The target was adenylyl-sulfate kinase.

Target sequence: MKQKKVFVVWLTGVSGAGKSTLANLLKQQLDARGLRTYLLDGDTLRNGLNQDLGFSDADRRENIRRTAEVARLMMDAGFIVIAALISPFRDARSRARARFAPGTFIEVFVDVALEVAEARDPKGLYVLARQGAIPQFTGIGSAYENPLSPEVHVRTAETSPSECIATIMQKLPLDTDVGAP

Starting minibinder: MKKPSEMSPEELFRYAREYFAGDESKIWFFEDLHEAVAAMPNASEEEKRELLRRLLELLKSLQ

This is the structural model for those sequences.
Amino acid sequence: MKQKKVFVVWLTGVSGAGKSTLANLLKQQLDARGLRTYLLDGDTLRNGLNQDLGFSDADRRENIRRTAEVARLMMDAGFIVIAALISPFRDARSRARARFAPGTFIEVFVDVALEVAEARDPKGLYVLARQGAIPQFTGIGSAYENPLSPEVHVRTAETSPSECIATIMQKLPLDTDVGAP
Amino acid sequence: MKKPSEMSPEELFRYAREYFAGDESKIWFFEDLHEAVAAMPNASEEEKRELLRRLLELLKSLQ
């Protein structure tokens, strides 16, 4: 008679690493299992809730802080939360993690070499950054700090999206108990 | 009229819709949480109210 377990899956990585692709596939897989999921996508948030935030280090830290606060509230309401945002700073990711009980923050490092991400450049943002139009673009004019101990590490240049999802799914604390008497 | 601390979950939802009128992203978060709260069969009315109050205060602090 256990409650369904809720947690946050926090996908971090540079632009072009495949975070949104994996986040949407993960949501699809969890939804298909009848689980209640809520997606917090960094690009969508910057077009709405976080539209006031720029790309300074302070604004990137605030972006992470807001996302963690909303994620915590949605988890308390019974959602499995999928958060997909660059989140480049180790200290900010650690502060986000600290808002969650042990074992409920599943950090997924969506890893790609910067050269591969730049060659993909699906939104044209690397070209704009190289031209100086985005002076603090992560990986070009600002650092990305690789996670040191992520729960999941996937390398999207070598591994298909479905294989990445299988790896992520293996690390999720999916205790699915029905509330039978 | 009533303070948020005195509102039922349904009253808080209506209050938030009026407070954030024209801000669809905040209203959508409230609609999602209100639906989730209604689906919590073992949560007390106080627990439900507190979740909606926490979301209201968070969203008010953003701008």
């Amino acid at each position: 008679m256990k409650q369904k377990k809720v947690f946050v899956v926090w996908l971090t990585g540079v632009s072009g690493a495949g975070k949104s692709t994996l986040a949407n596939l993960l949501k699809q897989q969890l939804d298909a299992r009848g689980l209640r999921t809520y997606l917090l996508d960094g690009d969508t948030l910057r077009n709405g809730l976080n539209q006031d935030l720029g790309f300074s280090d302070a604004d990137r830290r605030e972006n992470i802080r807001r996302t963690a606060e909303v994620a915590r509230l949605m988890m308390d309401a019974g959602f499995i939360v999928i958060a997909a945002l660059i989140s480049p700073f180790r200290d900010a990711r650690s502060r986000a993690r600290a808002r969650f009980a042990p074992g409920t923050f599943i950090e997924v490092f969506v890893d790609v070499a910067l050269e591969v991400a730049e060659a993909r450049d699906p939104k044209g943002l690397y070209v704009l950054a190289r031209q100086g139009a985005i002076p603090q673009f992560t990986g070009i004019g600002s650092a990305y700090e690789n996670p040191l101990s992520p729960e999941v590490h996937v390398r999207t240049a070598e591994t298909s999206p479905s294989e990445c999802i299988a790896t992520i799914m293996q690390k999720l604390p999916l205790d699915t108990d029905v509330g039978a008497p | 009229m009533k303070k948020p601390s005195e509102m039922s979950p349904e009253e808080l939802f209506r209050y938030a819709r009026e407070y954030f009128a024209g801000d669809e992203s905040k209203i959508w978060f409230f609609e999602d949480l209100h639906e989730a709260v209604a689906a919590m069969p073992n949560a007390s009315e106080e627990e439900k109210r507190e979740l909606l109050r926490r979301l209201l205060e968070l969203l008010k602090s953003l701008q």

All structures and binding changes here were computed predictions, and none was measured.

## Trial 1

The binder's second helix received two substitutions: aspartate 32 to histidine and leucine 33 to isoleucine. Asp32 had hydrogen-bonded to and rested against the target's Tyr38, while Leu33 had grazed the target's Leu73 and Ala77.

Carrying these, the binder formed a weaker predicted interaction than the starting design, which remained the running best. No reliable pose emerged. Histidine may have replaced the carboxylate poorly, or isoleucine, which branches near the backbone, may have suited the helix less well.

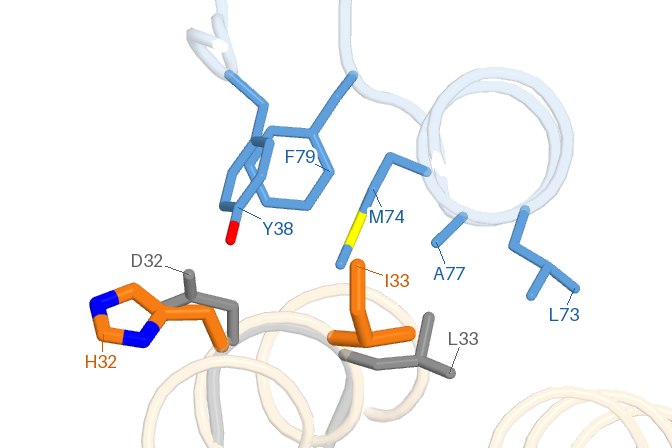
Leucine 33 to isoleucine and aspartate 32 to histidine, overlaid on the earlier pose near Tyr38, Leu73 and Ala77, with old side chains gray, new ones orange and target residues blue. Dashes in these pictures mark polar contacts in a single prediction; the text counts only contacts that most of the models share.

## Trial 2

The binder's substitutions were leucine 33 to tryptophan and, in the third helix, leucine 62 to aspartate. Leu33 had only brushed the target, while Leu62 had lain against the target's Leu49 and Arg66.

The variant was predicted to attach far less firmly and was dropped. Its placement was uncertain. Tryptophan may have been too bulky, and aspartate, although opposite in charge to Arg66, offered little nonpolar surface for Leu49.

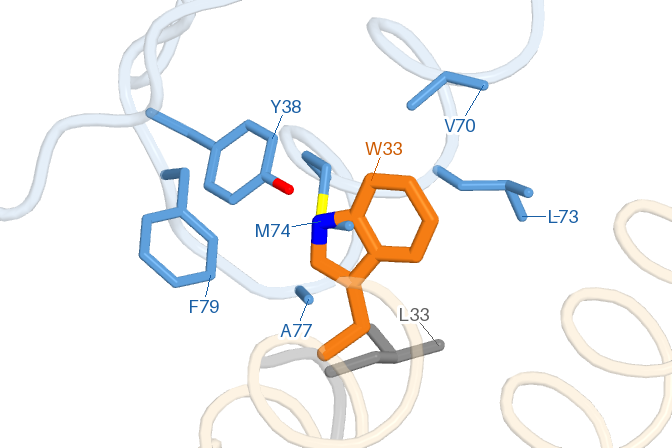
Leucine 33 to tryptophan, overlaid on the earlier pose near the target's Tyr38, Leu73 and Met74.

## Trial 3

This trial changed the binder's serine 25 to glycine and leucine 58 to phenylalanine. Ser25, in the second helix, had sat against the target's Gly48. Leu58, in the third, had met Glu69, Val70 and Leu73 on a target helix.

Predicted binding rose, making this the running best. Gly25 only skimmed the target's Gly48 and Leu49, while Phe58 lay against its Arg66, Glu69 and Val70. The flat ring plausibly covered Val70 and the nonpolar stems of the charged residues well, though glycine may also have contributed.

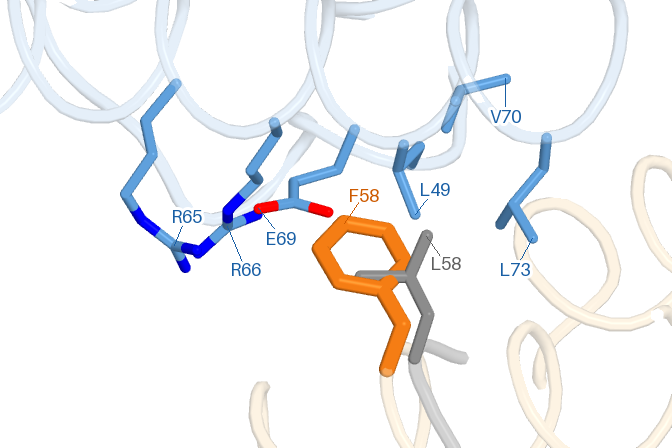
Leucine 58 to phenylalanine beside the target's Arg66, Glu69, Val70 and Leu73.

## Trial 4

Two binder loop residues changed: aspartate 23 to serine and methionine 40 to glutamine. Asp23 had lightly touched the target's Gln51, and Met40 had rested on the target's Ala77.

The predicted interaction was much weaker than that of the running best, and the pair was discarded. With no dependable pose, the cause stayed unclear, and Asp23's faint contact hardly explained so large a loss.

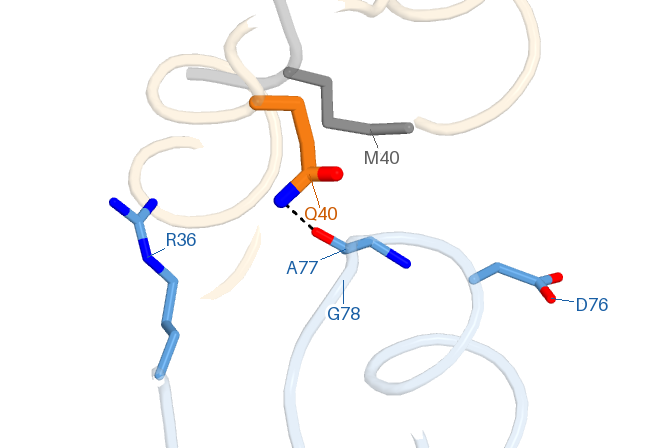
Methionine 40 to glutamine near the target's Arg36, Ala77 and Gly78.

## Trial 5

The binder's tryptophan 28 to glycine, in the second helix, accompanied methionine 40 to glutamine. Trp28 had leaned on the target's Thr44, and Met40 on its Ala77.

The binder was predicted to attach about as firmly, so the running best stood. Gly28 made no lasting contact, but Gln40 hydrogen-bonded to the target's Arg36 and Ala77 backbone and touched its Phe79. The binder's Leu33 and Pro41 gained contacts with the target's Tyr38 and Arg36, respectively, while Asp32 lost Tyr38 and Phe29 lost the target's Leu40. Gains and losses may have cancelled.

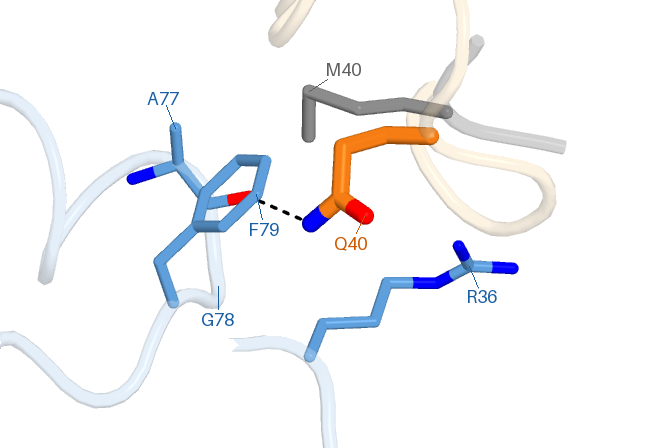
Methionine 40 to glutamine near the target's Arg36, Ala77 and Phe79, with the old binder overlaid on the new pose.

## Trial 6

The binder's aspartate 23 to asparagine was paired with methionine 40 to glutamine. The old residues had grazed the target's Gln51 and rested on its Ala77, respectively.

Modelled binding dropped, and neither substitution was kept. Asn23 still only brushed Gln51, and Gln40 hydrogen-bonded to the backbone of Ala77. These contacts did not explain the decline.

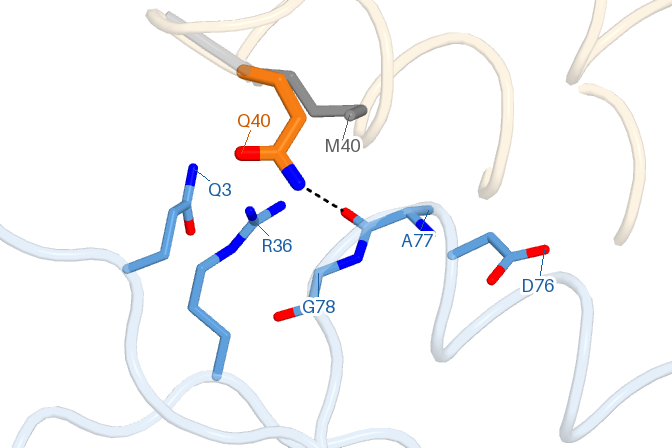
Methionine 40 to glutamine beside the target's Arg36, Asp76, Ala77 and Gly78.

## Trial 7

This trial changed the binder's tryptophan 28 to phenylalanine and phenylalanine 58 to isoleucine. Trp28 had contacted the target's Thr44, and Phe58 had covered its Arg66, Glu69 and Val70.

Carrying these, the binder formed a far weaker predicted interaction, and the running best stayed. No trustworthy pose resulted. Because removing Trp28's side chain had been tolerated in trial 5, the likelier cause was isoleucine, which lacked the ring's reach and flat face.

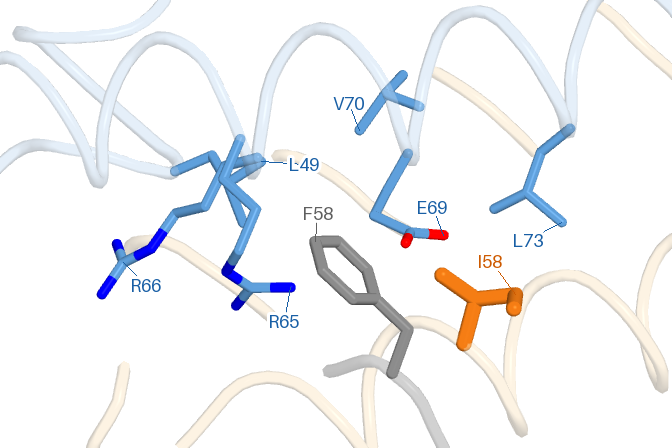
Phenylalanine 58 to isoleucine near the target's Arg66, Glu69 and Val70.

## Trial 8

The binder's substitutions were glycine 25 to glutamate and, in the third helix, leucine 51 to asparagine. Gly25 had skimmed the target's loop at Gly48 and Leu49, and Leu51 had sat against the target's Asp76 and Ala77.

The variant was expected to attach much less firmly and was set aside. Its position on the target was unresolved. Glutamate may have crowded the loop, while asparagine put a polar amide where a nonpolar side chain had met Ala77.

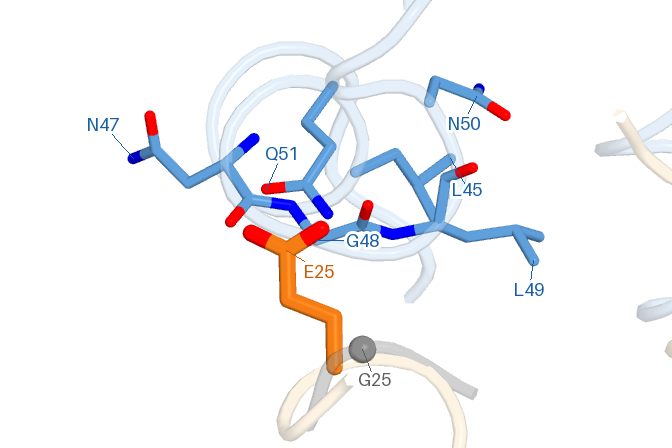
Glycine 25 to glutamate, overlaid on the earlier pose near the target's Gly48 and Leu49.

## Trial 9

This trial changed the binder's aspartate 32 to glutamate and leucine 62 to serine. Asp32 had hydrogen-bonded to the target's Tyr38, and Leu62 had contacted its Leu49 and Arg66.

Predicted binding fell sharply, leaving the running best in place. No clear pose was found. Glutamate kept the charge, but its extra carbon may have misplaced the hydrogen bond. Serine was probably too small and polar to stand in for leucine.

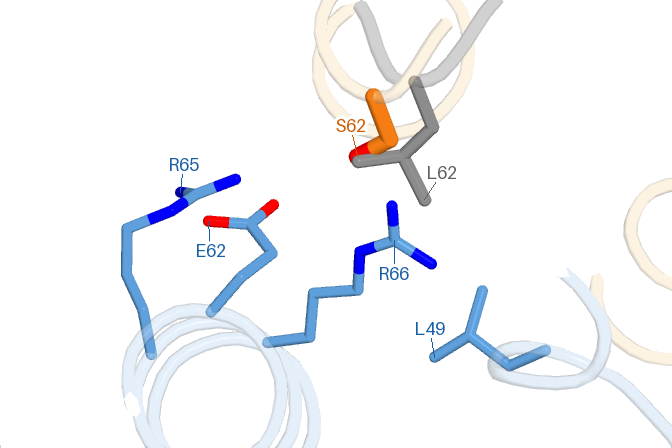
Leucine 62 to serine near the target's Leu49 and Arg66.

## Trial 10

The binder's phenylalanine 29 to leucine, in the second helix, came with leucine 55 to lysine, in the third. Phe29 had nestled among the target's Tyr38, Leu40, Leu45, Leu49 and Val70, and Leu55 had touched its Leu73.

The modelled interaction was far weaker than that of the running best, and both were discarded. The pose was unreliable. Leucine may have underfilled the hydrophobic patch, and lysine brought a charge against Leu73, where shedding water would be costly.

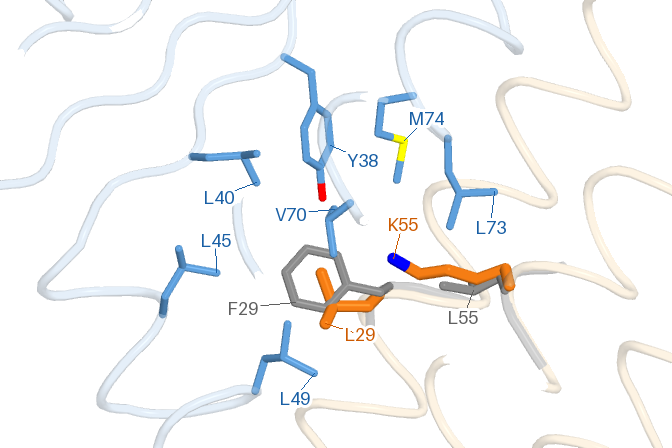
Phenylalanine 29 to leucine and leucine 55 to lysine, overlaid on the earlier pose near the target's Leu45, Val70 and Leu73.

## Trial 11

The binder's substitutions were tyrosine 15 to phenylalanine and leucine 51 to glutamate. Tyr15, in the first helix, had made no consistent target contact, while Leu51 had rested on the target's Asp76 and Ala77.

The binder was predicted to attach far less firmly, so the pair was dropped. It had no settled placement. Glutamate beside Asp76 could have been repelled, although an effect of position 15 on the binder's own fold remained possible.

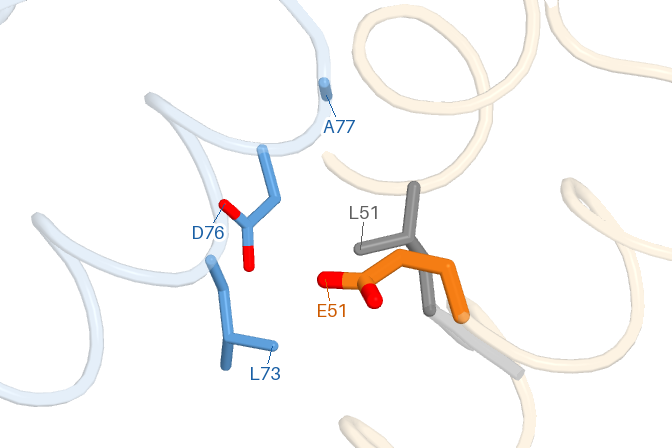
Leucine 51 to glutamate, overlaid on the earlier pose near the target's Asp76 and Ala77.

## Trial 12

This trial changed the binder's alanine 36 to lysine and phenylalanine 58 to tyrosine. Ala36, in the second helix, had sat against the target's Phe79, and Phe58 against its Arg66, Glu69 and Val70.

Computed binding dropped steeply, and the running best was unchanged. No credible pose emerged. A long, charged lysine may not have fitted where a methyl group met Phe79, or tyrosine's hydroxyl may have lacked room or a partner.

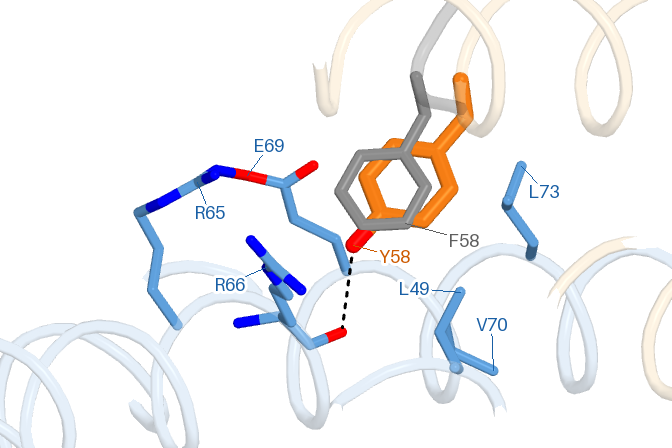
Phenylalanine 58 to tyrosine near the target's Arg66, Glu69 and Val70.

## Trial 13

The binder's phenylalanine 29 to proline was combined with leucine 51 to lysine. Phe29 had occupied the target's hydrophobic patch around Leu45 and Val70, and Leu51 had touched its Asp76 and Ala77.

The predicted interaction was much weaker, and neither was retained. The binder could not be placed with confidence. Proline removed the aromatic ring and probably distorted the helix. Lysine might have paired with Asp76, but any benefit was hidden.

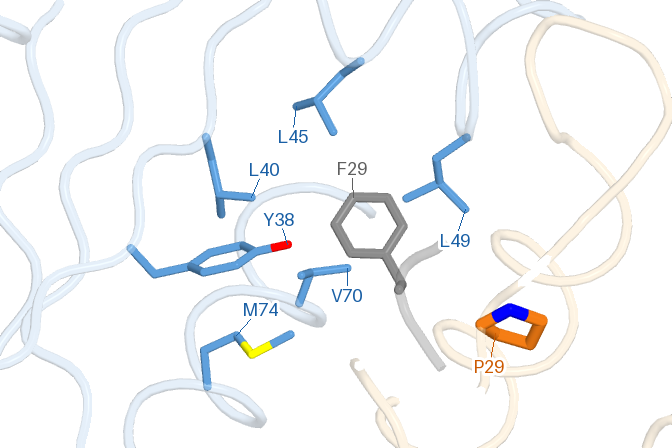
Phenylalanine 29 to proline, overlaid on the earlier pose near the target's Leu40, Leu45, Leu49 and Val70.

## Trial 14

The binder's substitutions were methionine 40 to asparagine and phenylalanine 58 to isoleucine. Met40 had lain on the target's Ala77, and Phe58 across its Arg66, Glu69 and Val70.

The variant was predicted to attach much less firmly and was rejected. Its pose was uncertain. Isoleucine 58 had now accompanied a large loss with different partners, strengthening the inference that it suited this site poorly.

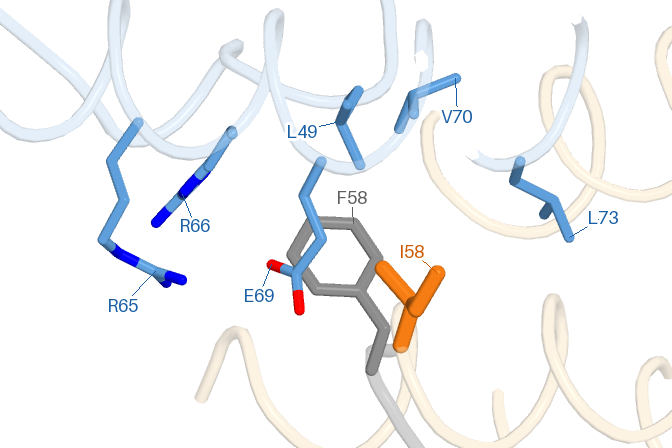
Phenylalanine 58 to isoleucine beside the target's Arg66, Glu69, Val70 and Leu73.

## Trial 15

This trial changed the binder's methionine 40 to glutamine and leucine 51 to isoleucine. Both old residues had touched the target's Ala77, and Leu51 had also met its Asp76.

Modelled binding rose, and this became the running best. Gln40 hydrogen-bonded to the backbone of the target's Ala77 and Gly78 and lay against its Phe79, while Ile51 kept leucine's contacts. The binder's Leu33 and Ala36 newly met the target's Tyr38, and Val37 reached its Met74.

An amide could satisfy backbone groups at the end of a target helix, as methionine could not. Yet Gln40 had brought no gain with other partners, so the benefit probably depended on Ile51 or the combination.

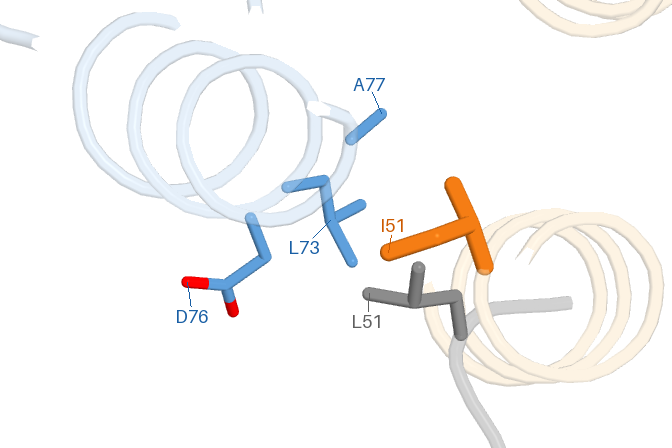
Leucine 51 to isoleucine near the target's Leu73, Asp76 and Ala77.

## Trial 16

The binder's substitutions were valine 37 to aspartate and leucine 62 to glutamine. Val37, in the second helix, had contacted the target's Met74, and Leu62 its Arg66.

Carrying these, the binder formed a far weaker predicted interaction than the running best, which stood. No dependable pose resulted. Aspartate placed a charge against nonpolar Met74, and glutamine, like the earlier polar replacements at 62, may have covered arginine's stem poorly.

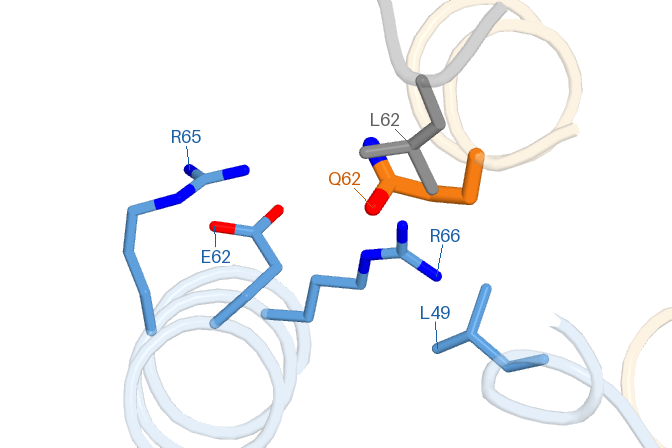
Leucine 62 to glutamine near the target's Leu49 and Arg66.

## Trial 17

This trial changed the binder's lysine 26 to methionine, in the second helix, and asparagine 42 to aspartate, in a loop. Neither old residue had touched the target consistently.

The binder was predicted to attach more firmly and became the running best. Met26 settled against the target's Leu49, while Asp42 made no stable contact. The binder's Leu55 gained the target's Met74, and Phe58 lost a contact with Leu49. Extending the hydrophobic face with methionine was a plausible reason, though it was not tested alone.

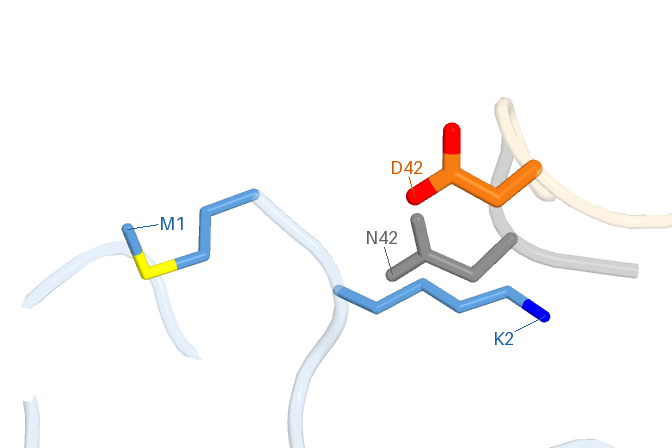
Asparagine 42 to aspartate with the target's Met1 and Lys2.

## Trial 18

The binder's substitutions were phenylalanine 13 to leucine and aspartate 23 to asparagine. Phe13, in the first helix, had made no regular target contact, while Asp23 by now hydrogen-bonded to the target's Gln51.

Predicted binding rose, and both were kept. Leu13 also lacked a steady contact, Asn23 preserved the hydrogen bond, and the binder's Asp32 stopped resting against the target's Tyr38 while still hydrogen-bonding to it. The contacts did not explain the gain. Asn23 had accompanied a decline in trial 6, so context may have mattered.

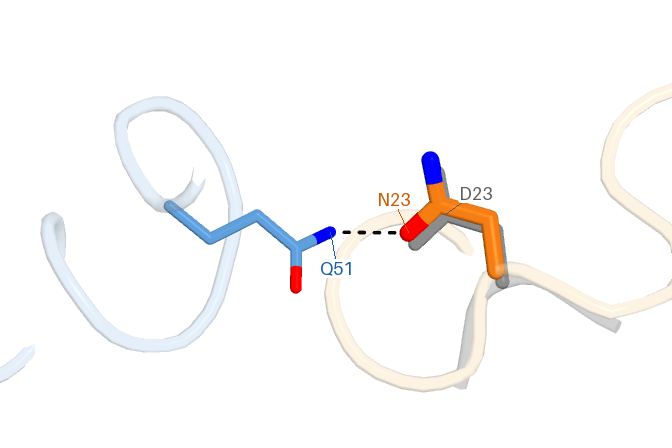
Aspartate 23 to asparagine beside the target's Gln51.

## The design and its interface

The best design overall carried the substitutions from trials 3, 15, 17 and 18. Its predicted binding was far stronger than the starting design's, with a confidently modelled interface.

Final sequence: MKKPSEMSPEELLRYAREYFAGNEGMIWFFEDLHEAVAAQPDASEEEKREILRRLLEFLKSLQ

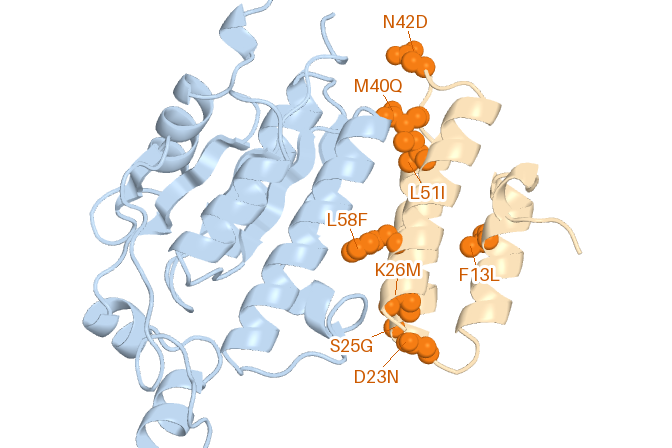
The final complex, with the target pale blue, the binder pale orange and side chains that differ from the start as orange spheres.

Substitutions always came in pairs, so preferences at single positions remained inferences. The predictions favored a hydrophobic face on the binder's second and third helices, with phenylalanine 29 against the target's Leu40, Leu45, Leu49 and Val70, and phenylalanine 58 across its Arg66, Glu69 and Val70. Nonpolar binder residues surrounded these rings: Met26 on the target's Leu49; Leu33, Val37 and Leu55 around its Met74; a small Ala36 by its Tyr38 and Phe79; Ile51 on its Asp76 and Ala77; and Leu62 on its Arg66.

Polar groups were favored where they had partners. The binder's Asn23 hydrogen-bonded to the target's Gln51, Asp32 to its Tyr38, and Gln40 to its Arg36 and Ala77 backbone. The binder's Arg54, never varied, formed a salt bridge with the target's Asp76 despite lying near its Arg72.

The predictions disfavored variants with polar or charged residues at binder positions 36, 37, 51, 55 or 62, a long, charged side chain at 25, or replacements for Phe29, Asp32, Leu33 or Phe58, even conservative ones.